Mutating a minibinder against bacterial arsenate reductase

The target was bacterial arsenate reductase, with this sequence: MTLYGIKNCDTVKKSRAWFAGRGIEMPFHDLRSDGLEADVVRCWLAAVGAARLVNRSGTTWRALTPAQQAITDEDALVPLLLAQPTLIRRPVVRIGDTSTVGFVPDTWVGLLEAGA

The starting design was a 72-residue minibinder: SAELYARVVDASAYFDGEAEKLFDRADIYYFEGRYREALRVLRRLLREVDDPEQRHGVRLFIELAEAALAAQ

Backbone model:
């Protein structure tokens, strides 16, 4: 199990506290300080899709060029997300073979009860 | 300045949820040249966030917006 995010973000802190409050050890991976590999991003795109994974609101998205904002091909999104991990919606949580995006405690309960 | 704005964009990485919405609102005001409105939002956000890196990012943006206002 792994939780991916940026350590200072409120939703990431809230999600980590949710697991800790249940006595669940959830390793944390910081998208900026711990690095990010293309194969991991490809797995997320395959599992949840670009619409759920990519944050198209906020300052980082607005700072992109029009050409970058127009990218729809998932192979072309990978290098963009590696260069700008802030664009990734947070947290991404992996439990077993399932990945979730955002603060989704009802989904996590179901996944933990089903076992990995 | 372009360098200071680049640091503001980098600092935006530390915001999500409602705090991100306020940070983004100030950014929109800033790009519209509405620096007083941007400062009003940023000063509100500064009172609402406790994290030192989040506070630092908001202060950078305040500095940027104040400089832009003074140059008008």
């Amino acid at each position: 199990m792994t939780l991916y995010g940026i350590k200072n973000c409120d939703t990431v802190k809230k999600s980590r506290a949710w697991f800790a409050g249940r006595g669940i050890e959830m390793p944390f991976h910081d998208l900026r300080s711990d690095g990010l590999e293309a194969d991991v991003v490809r797995c997320w795109l395959a599992a949840v899709g670009a619409a759920r994974l990519v944050n198209r609101s906020g300052t980082t998205w607005r700072a992109l060029t029009p050409a970058q904002q127009a990218i729809t091909d998932e192979d072309a999104l990978v290098p963009l997300l590696l260069a700008q991990p802030t664009l990734i919606r947070r947290p991404v949580v992996r439990i077993g073979d399932t990945s979730t995006v955002g603060f989704v405690p009802d989904t996590w309960v179901g996944l933990l009860e089903a076992g990995a | 300045s372009a360098e200071l704005y680049a640091r503001v964009v980098d600092a935006s990485a530390y915001f999500d949820g409602e705090a991100e919405k306020l940070f983004d609102r100030a950014d929109i005001y800033y790009f519209e040249g509405r620096y007083r409105e941007a400062l009003r939002v940023l000063r509100r956000l500064l009172r609402e966030v406790d994290d030192p890196e989040q506070r630092h990012g908001v202060r950078l943006f305040i500095e940027l917006a104040e400089a832009a206002l003074a140059a008008q």

All structures and binding outcomes described here were predicted by computation, not measured.

D10E/I28K/D51T was predicted to weaken binding relative to the starting design. Binder D10 had formed a salt bridge with target R32, I28 had rested against target R62, and D51 had hydrogen-bonded to target N8. The variant could not be placed reliably, so its contacts were unknown. A lysine beside target R62 may have been repelled, but no single mutation could be blamed.

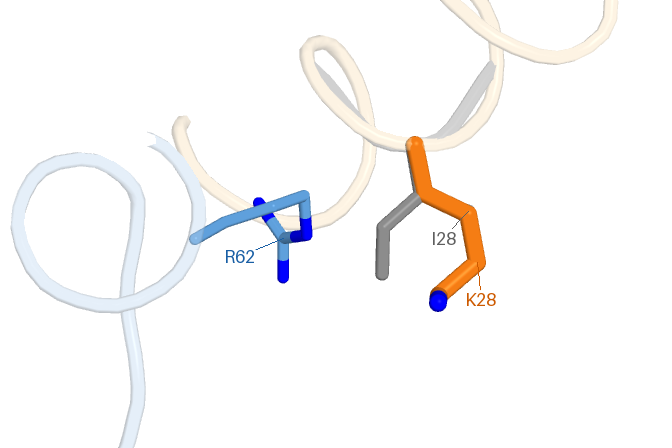
I28K beside target R62, overlaid on the earlier pose, with the old side chain gray, the new one orange and the target blue. Only one of the repeated predictions is pictured each time, with dashes for its possible hydrogen bonds; the text counts only contacts that most of the models share.

According to the structural model, D10Q/D16R/I28N decreased binding, again relative to the start. Binder D16, in the loop after helix 1, had hydrogen-bonded to the backbone of target D10 and T11 and to the T11 side chain. Backbone NH groups suit a small carboxylate, so arginine was plausibly a poor match, although the other mutations and an uncertain pose left the cause open.

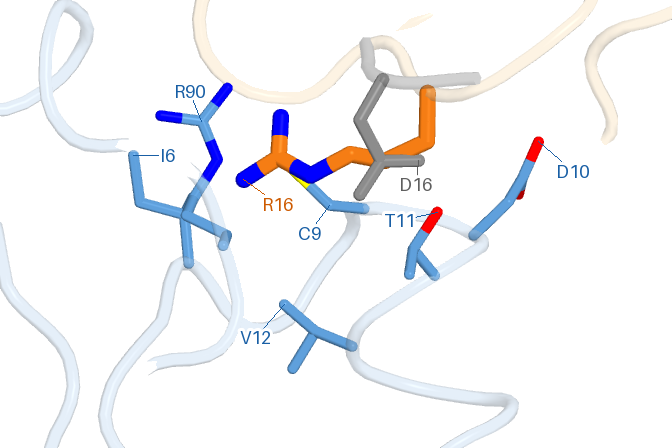
D16R overlaid on the earlier pose, near target C9, D10, T11, V12 and R90.

The starting binder was next given D16Y/E20L/F23Q, and the predicted outcome was a decline in binding. This removed both the loop carboxylate and that of E20, which had hydrogen-bonded from helix 2 to target N55. F23 had only grazed target T59. No dependable pose emerged, but losing two polar partners was a reasonable explanation.

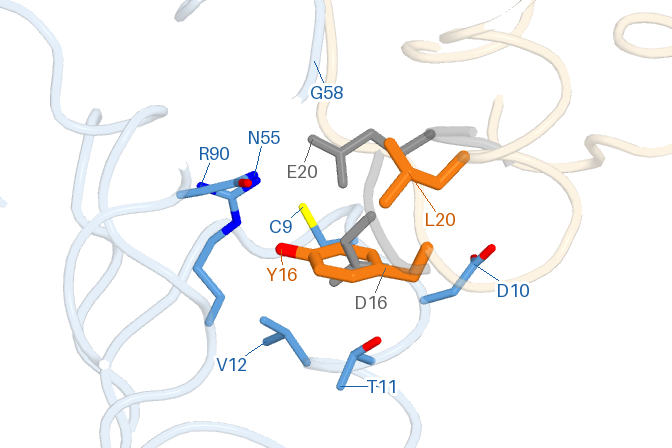
D16Y and E20L overlaid on the earlier pose, with target C9 to V12 and N55.

For the F23Y variant, predicted binding improved. Tyrosine added a hydroxyl to this helix 2 ring, yet it brushed target T59 as lightly as phenylalanine had, so the contacts did not explain the gain. F23Y was carried forward in the best design so far.

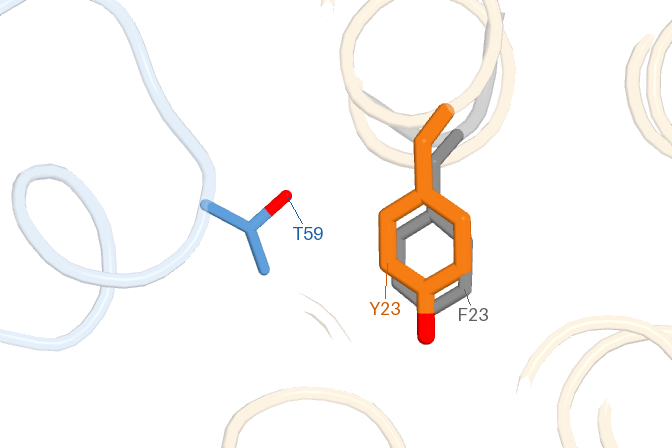
F23Y beside target T59.

D16S was predicted to weaken binding greatly. In the best design so far, D16 hydrogen-bonded to the backbone of target D10, T11 and V12, where a helix begins. A negative charge is well suited to the exposed NH groups at the start of a helix. Serine, shorter and neutral, probably could not replace it, and the variant had no reliable pose.

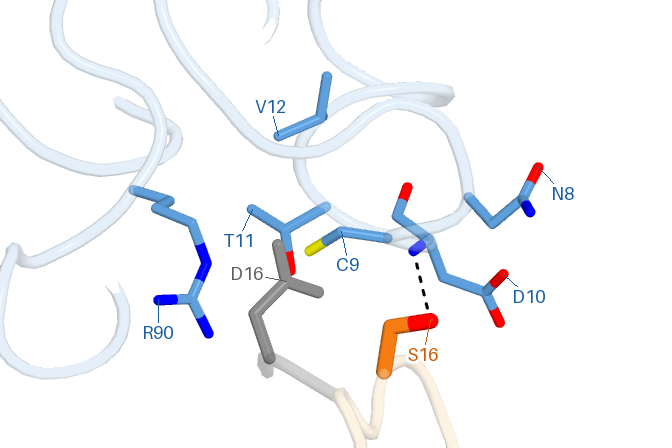
D16S among target N8 to V12 and R90.

In the model, D27E sharply decreased binding. Binder D27, on helix 2, had lain against target T59 and R62 and formed a salt bridge with the arginine. Glutamate kept the charge but added a methylene, and the complex became uncertain. This suggested that reach mattered here as well as charge.

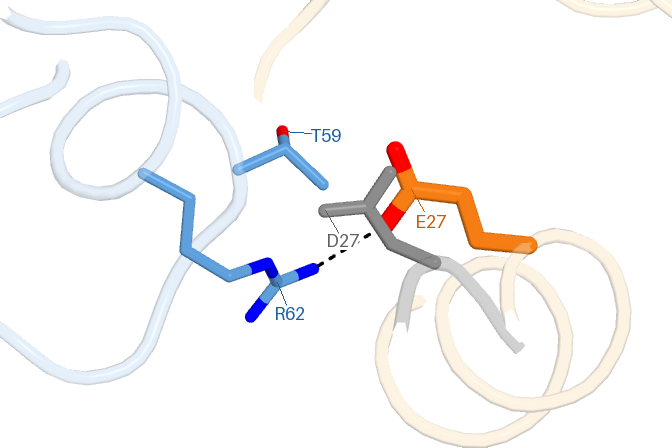
D27E beside target T59 and R62.

The mutations A13I/F15Y/Y23L brought a large predicted decline. Binder A13 had nestled against target R32 and T86, F15 had hydrogen-bonded through its backbone to target R90, and Y23 had skimmed target T59. Isoleucine may have been too bulky for the alanine's space, but without a trustworthy pose or separate mutations this remained a guess.

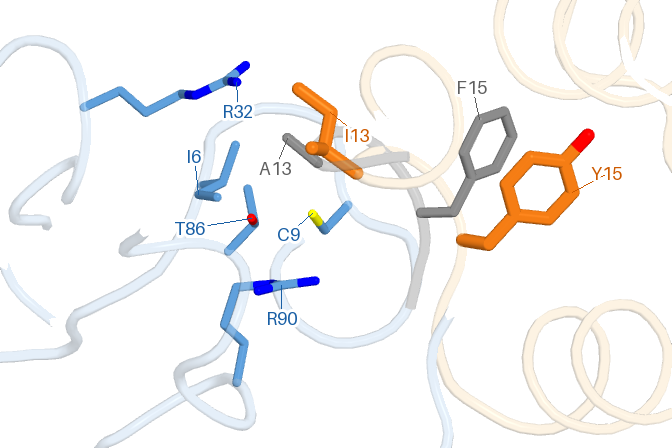
A13I and F15Y with target R32, T86 and R90.

For the Q54K variant, binding was expected to deteriorate severely. Binder Q54, on helix 4, had made only glancing contact with target N8 and D10, and the lysine variant could not be positioned with confidence. Such faint contacts did not account for so large a loss.

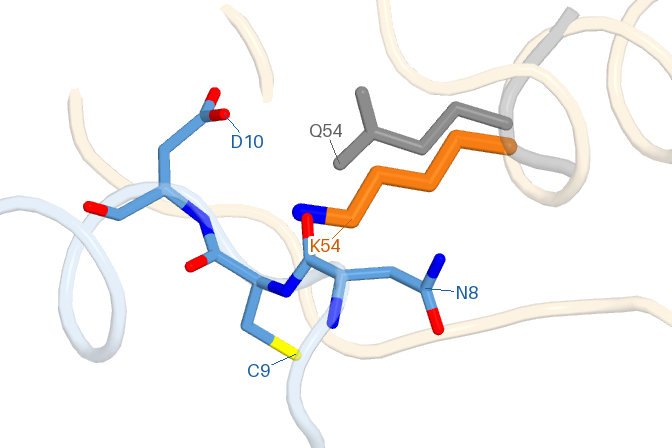
Q54K overlaid on the earlier pose, near target N8, C9 and D10.

A19K/Y23W/D24N strengthened predicted binding. All three positions lay on helix 2. Where A19 had hardly reached target D10, the long, positive lysine formed a salt bridge with it. W23 gained a hydrogen bond to target T59, as did the unchanged binder D27. N24 gave up the aspartate's salt bridge with target R62 and its contact with target G58, and hydrogen-bonded to the backbone of target S57 instead. The new polar contacts apparently outweighed the losses, though no mutation could be credited alone. All three were carried forward.

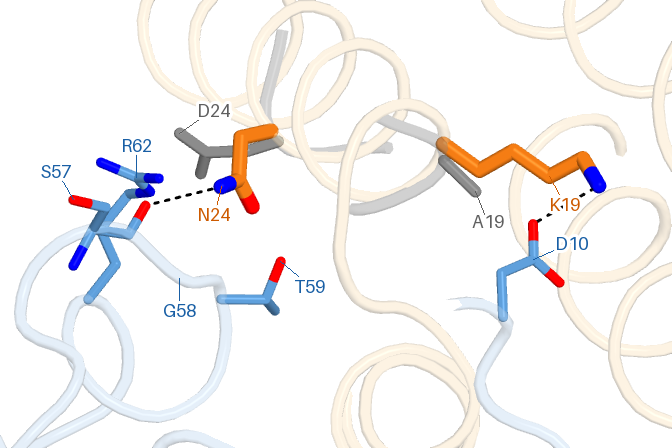
D24N and A19K with target D10, S57, G58, T59 and R62.

According to the structural model, I28V left binding essentially unaffected. Valine, one carbon smaller, kept only a trace of the isoleucine's contact with target R62, which suggested that this packing contributed little. The best design so far retained I28.

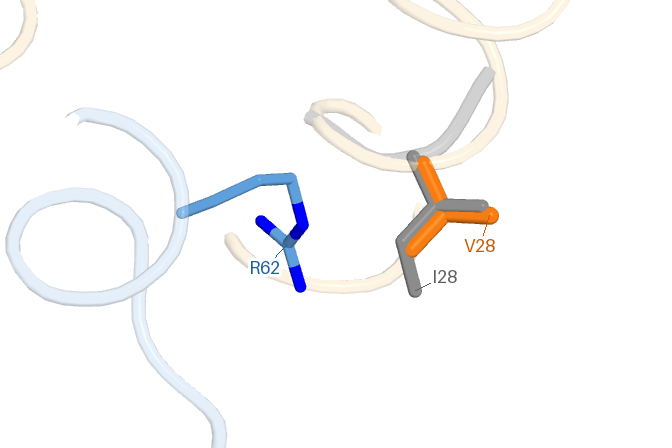
I28V beside target R62.

The binder then received N24H, and the computed outcome was a steep decline. Histidine kept the hydrogen bond to the backbone of target S57 and added packing against that residue. Elsewhere, binder D16 came close to the similarly charged target D10. That repulsion may have contributed, but the contacts gave no firm explanation for the size of the loss.

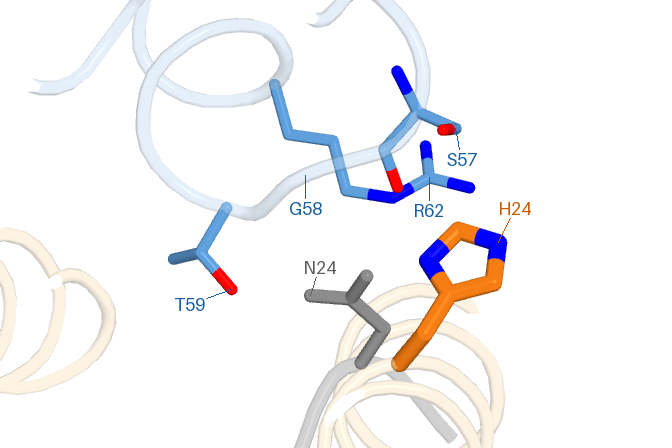
N24H with target S57, G58, T59 and R62.

For Y14E/D16G/E20M, modelled binding deteriorated greatly. The ring of binder Y14 had leaned on target I6 and N8, D16 had capped the helix beginning at target D10, and E20 had bonded to target N55. Each replacement removed the chemistry behind one of these contacts, and no convincing pose remained. Given the D16S result, losing the aspartate could have been enough.

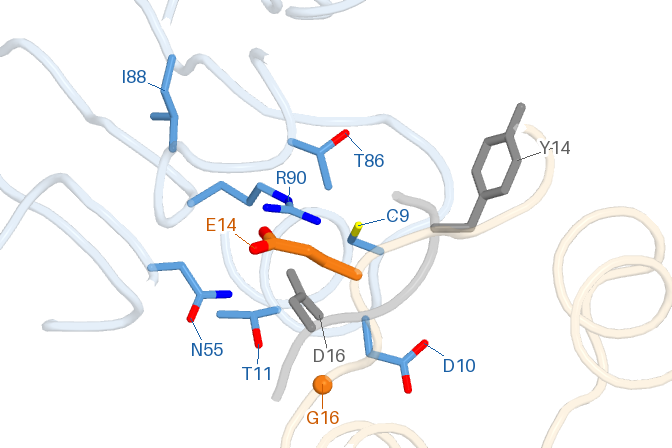
Y14E and D16G overlaid on the earlier pose, with target C9, D10, T11 and R90.

D16Q was predicted to weaken binding markedly. Glutamine can form hydrogen bonds, but it is longer than aspartate and uncharged, and the variant found no settled position. As with serine, polarity alone seemed insufficient against the backbone of target D10 to V12.

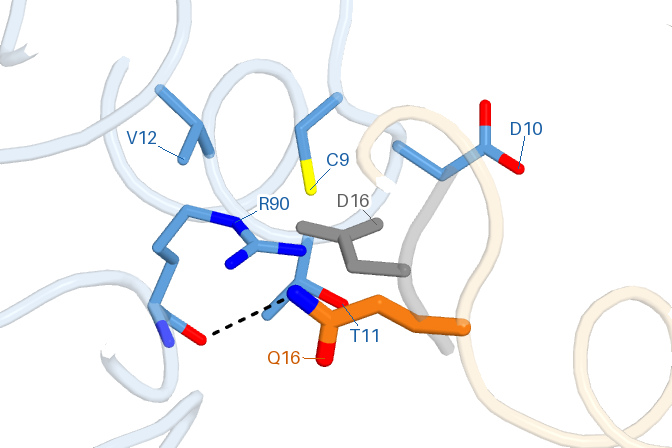
D16Q among target C9 to V12 and R90.

In the structural model, D10R left binding about the same. This helix 1 position of the binder lost its salt bridge with target R32 but kept its backbone hydrogen bond to it, while binder D16 lost its bond to target V12. Tolerance of a charge reversal suggested that the salt bridge was dispensable. The mutation was not kept.

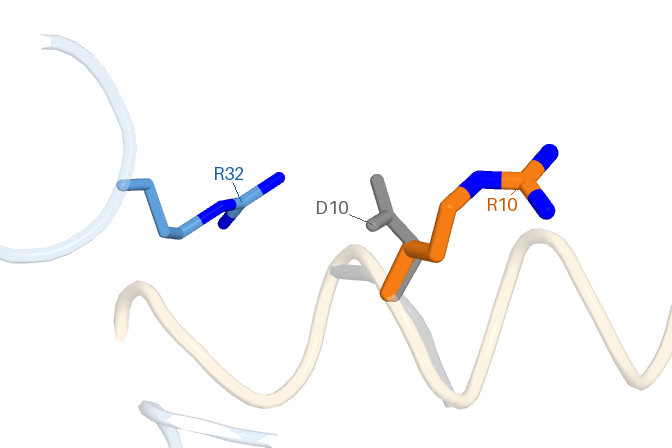
Binder D10R beside target R32.

With Y14N/D16E/E53Y, the predicted outcome was a large decline. Asparagine removed the ring that had covered target I6 and N8, tyrosine replaced a helix 4 glutamate that also touched N8, and D16E lengthened the loop's acidic side chain. The carboxylate may have overshot its backbone partners, but the pose was unreliable and that mutation was not tested alone.

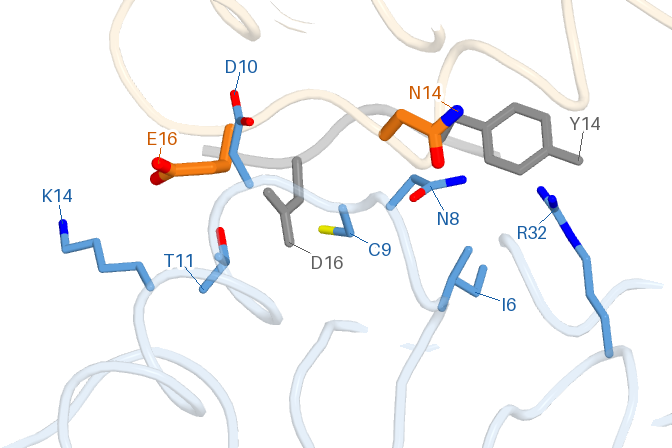
D16E and Y14N with target I6, N8, C9, D10 and T11.

For the F31R variant, binding was predicted to improve greatly. Phenylalanine, on helix 2, had simply rested against target R62. Arginine kept that packing and added a hydrogen bond to the R62 backbone, while binder N24 gained both packing and a hydrogen bond with the same target residue. Two positive charges now lay close together, but the added bonds apparently outweighed the repulsion, perhaps helped by the negative charge of binder D27 nearby. F31R joined the best design so far.

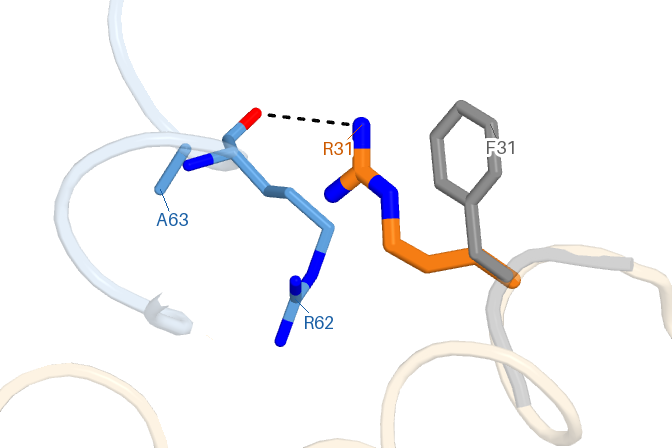
F31R beside target R62 and A63.

D10A/R31S/D51V weakened predicted binding. Binder A10 scarcely reached target R32, S31 made no lasting contact, and V51 still touched target N8 but lost the hydrogen bond. Other contacts shifted too: binder Y14 exchanged target N8 for R32, and N24 stopped packing against target R62. Losing R31 was a likely contributor, although its effect was not isolated here.

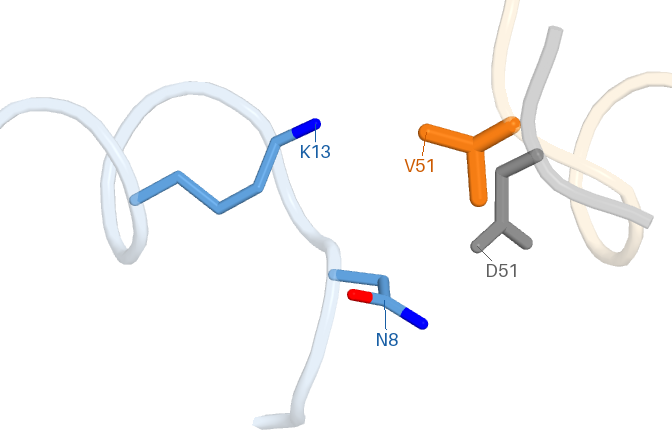
D51V with target N8 and K13.

According to the model, D16L/D27A/R31W decreased binding drastically. Leucine could not accept the hydrogen bonds from target D10 to V12, alanine could not make D27's bonds to target T59 and R62, and tryptophan replaced the arginine that had reached the R62 backbone. The complex could not be modelled confidently, plausibly because both polar patches were disrupted at once.

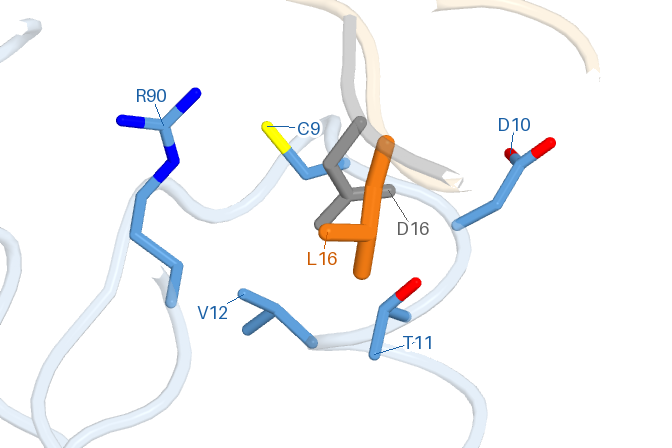
D16L overlaid on the earlier pose, near target C9 to V12 and R90.

The mutation S12T led to a large predicted decline. Binder S12, on helix 1, had sat against target T59 and hydrogen-bonded to target T60. Threonine kept the packing but lost the bond, and binder V9 lost contact with target T59. The extra methyl group probably kept the hydroxyl from lining up in a tight space.

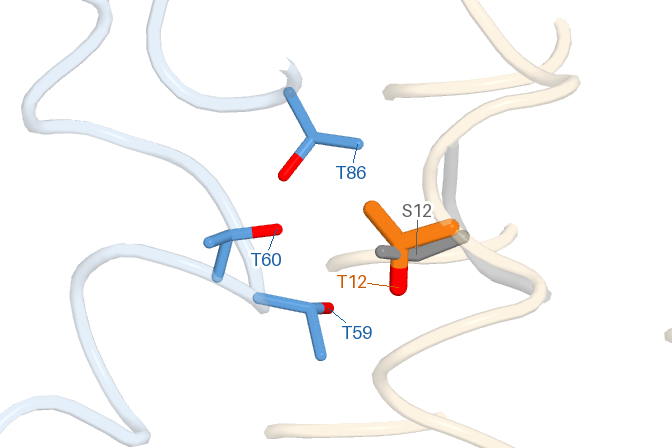
S12T with target T59, T60 and T86.

The best design overall carried A19K/F23W/D24N/F31R relative to the start and was predicted to bind far better, with a confidently modelled interface. Its sequence was: SAELYARVVDASAYFDGEKEKLWNRADIYYREGRYREALRVLRRLLREVDDPEQRHGVRLFIELAEAALAAQ

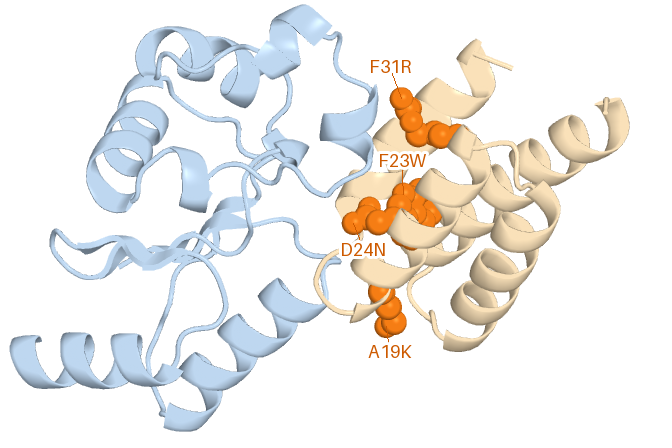
The final complex, with the target pale blue, the binder pale orange and the side chains that differ from the start as orange spheres.

The predictions favored a binder that met two polar patches on this target with closely fitted side chains. At the helix beginning with target D10, T11 and V12, they favored aspartate at binder position 16, and every design that replaced it fared worse. Around target S57 to R62, they favored a small hydroxyl at position 12, a short carboxylate at 27 and an arginine at 31 that could reach the target backbone. Binder K19, W23 and N24 were favored as a group, supplying a salt bridge to target D10 and hydrogen bonds to target T59, S57 and R62. A small A13, an aromatic Y14 and an acidic E20 also seemed worth keeping, although they were only changed in combinations.

The models tolerated arginine at binder position 10 and valine at 28. They argued against histidine at 24, lysine at 54 and the removal of hydrogen-bonding groups from either patch. They also argued against assuming that a conservative mutation is safe, since a single added carbon at position 12 or 27 caused a large loss in predicted binding.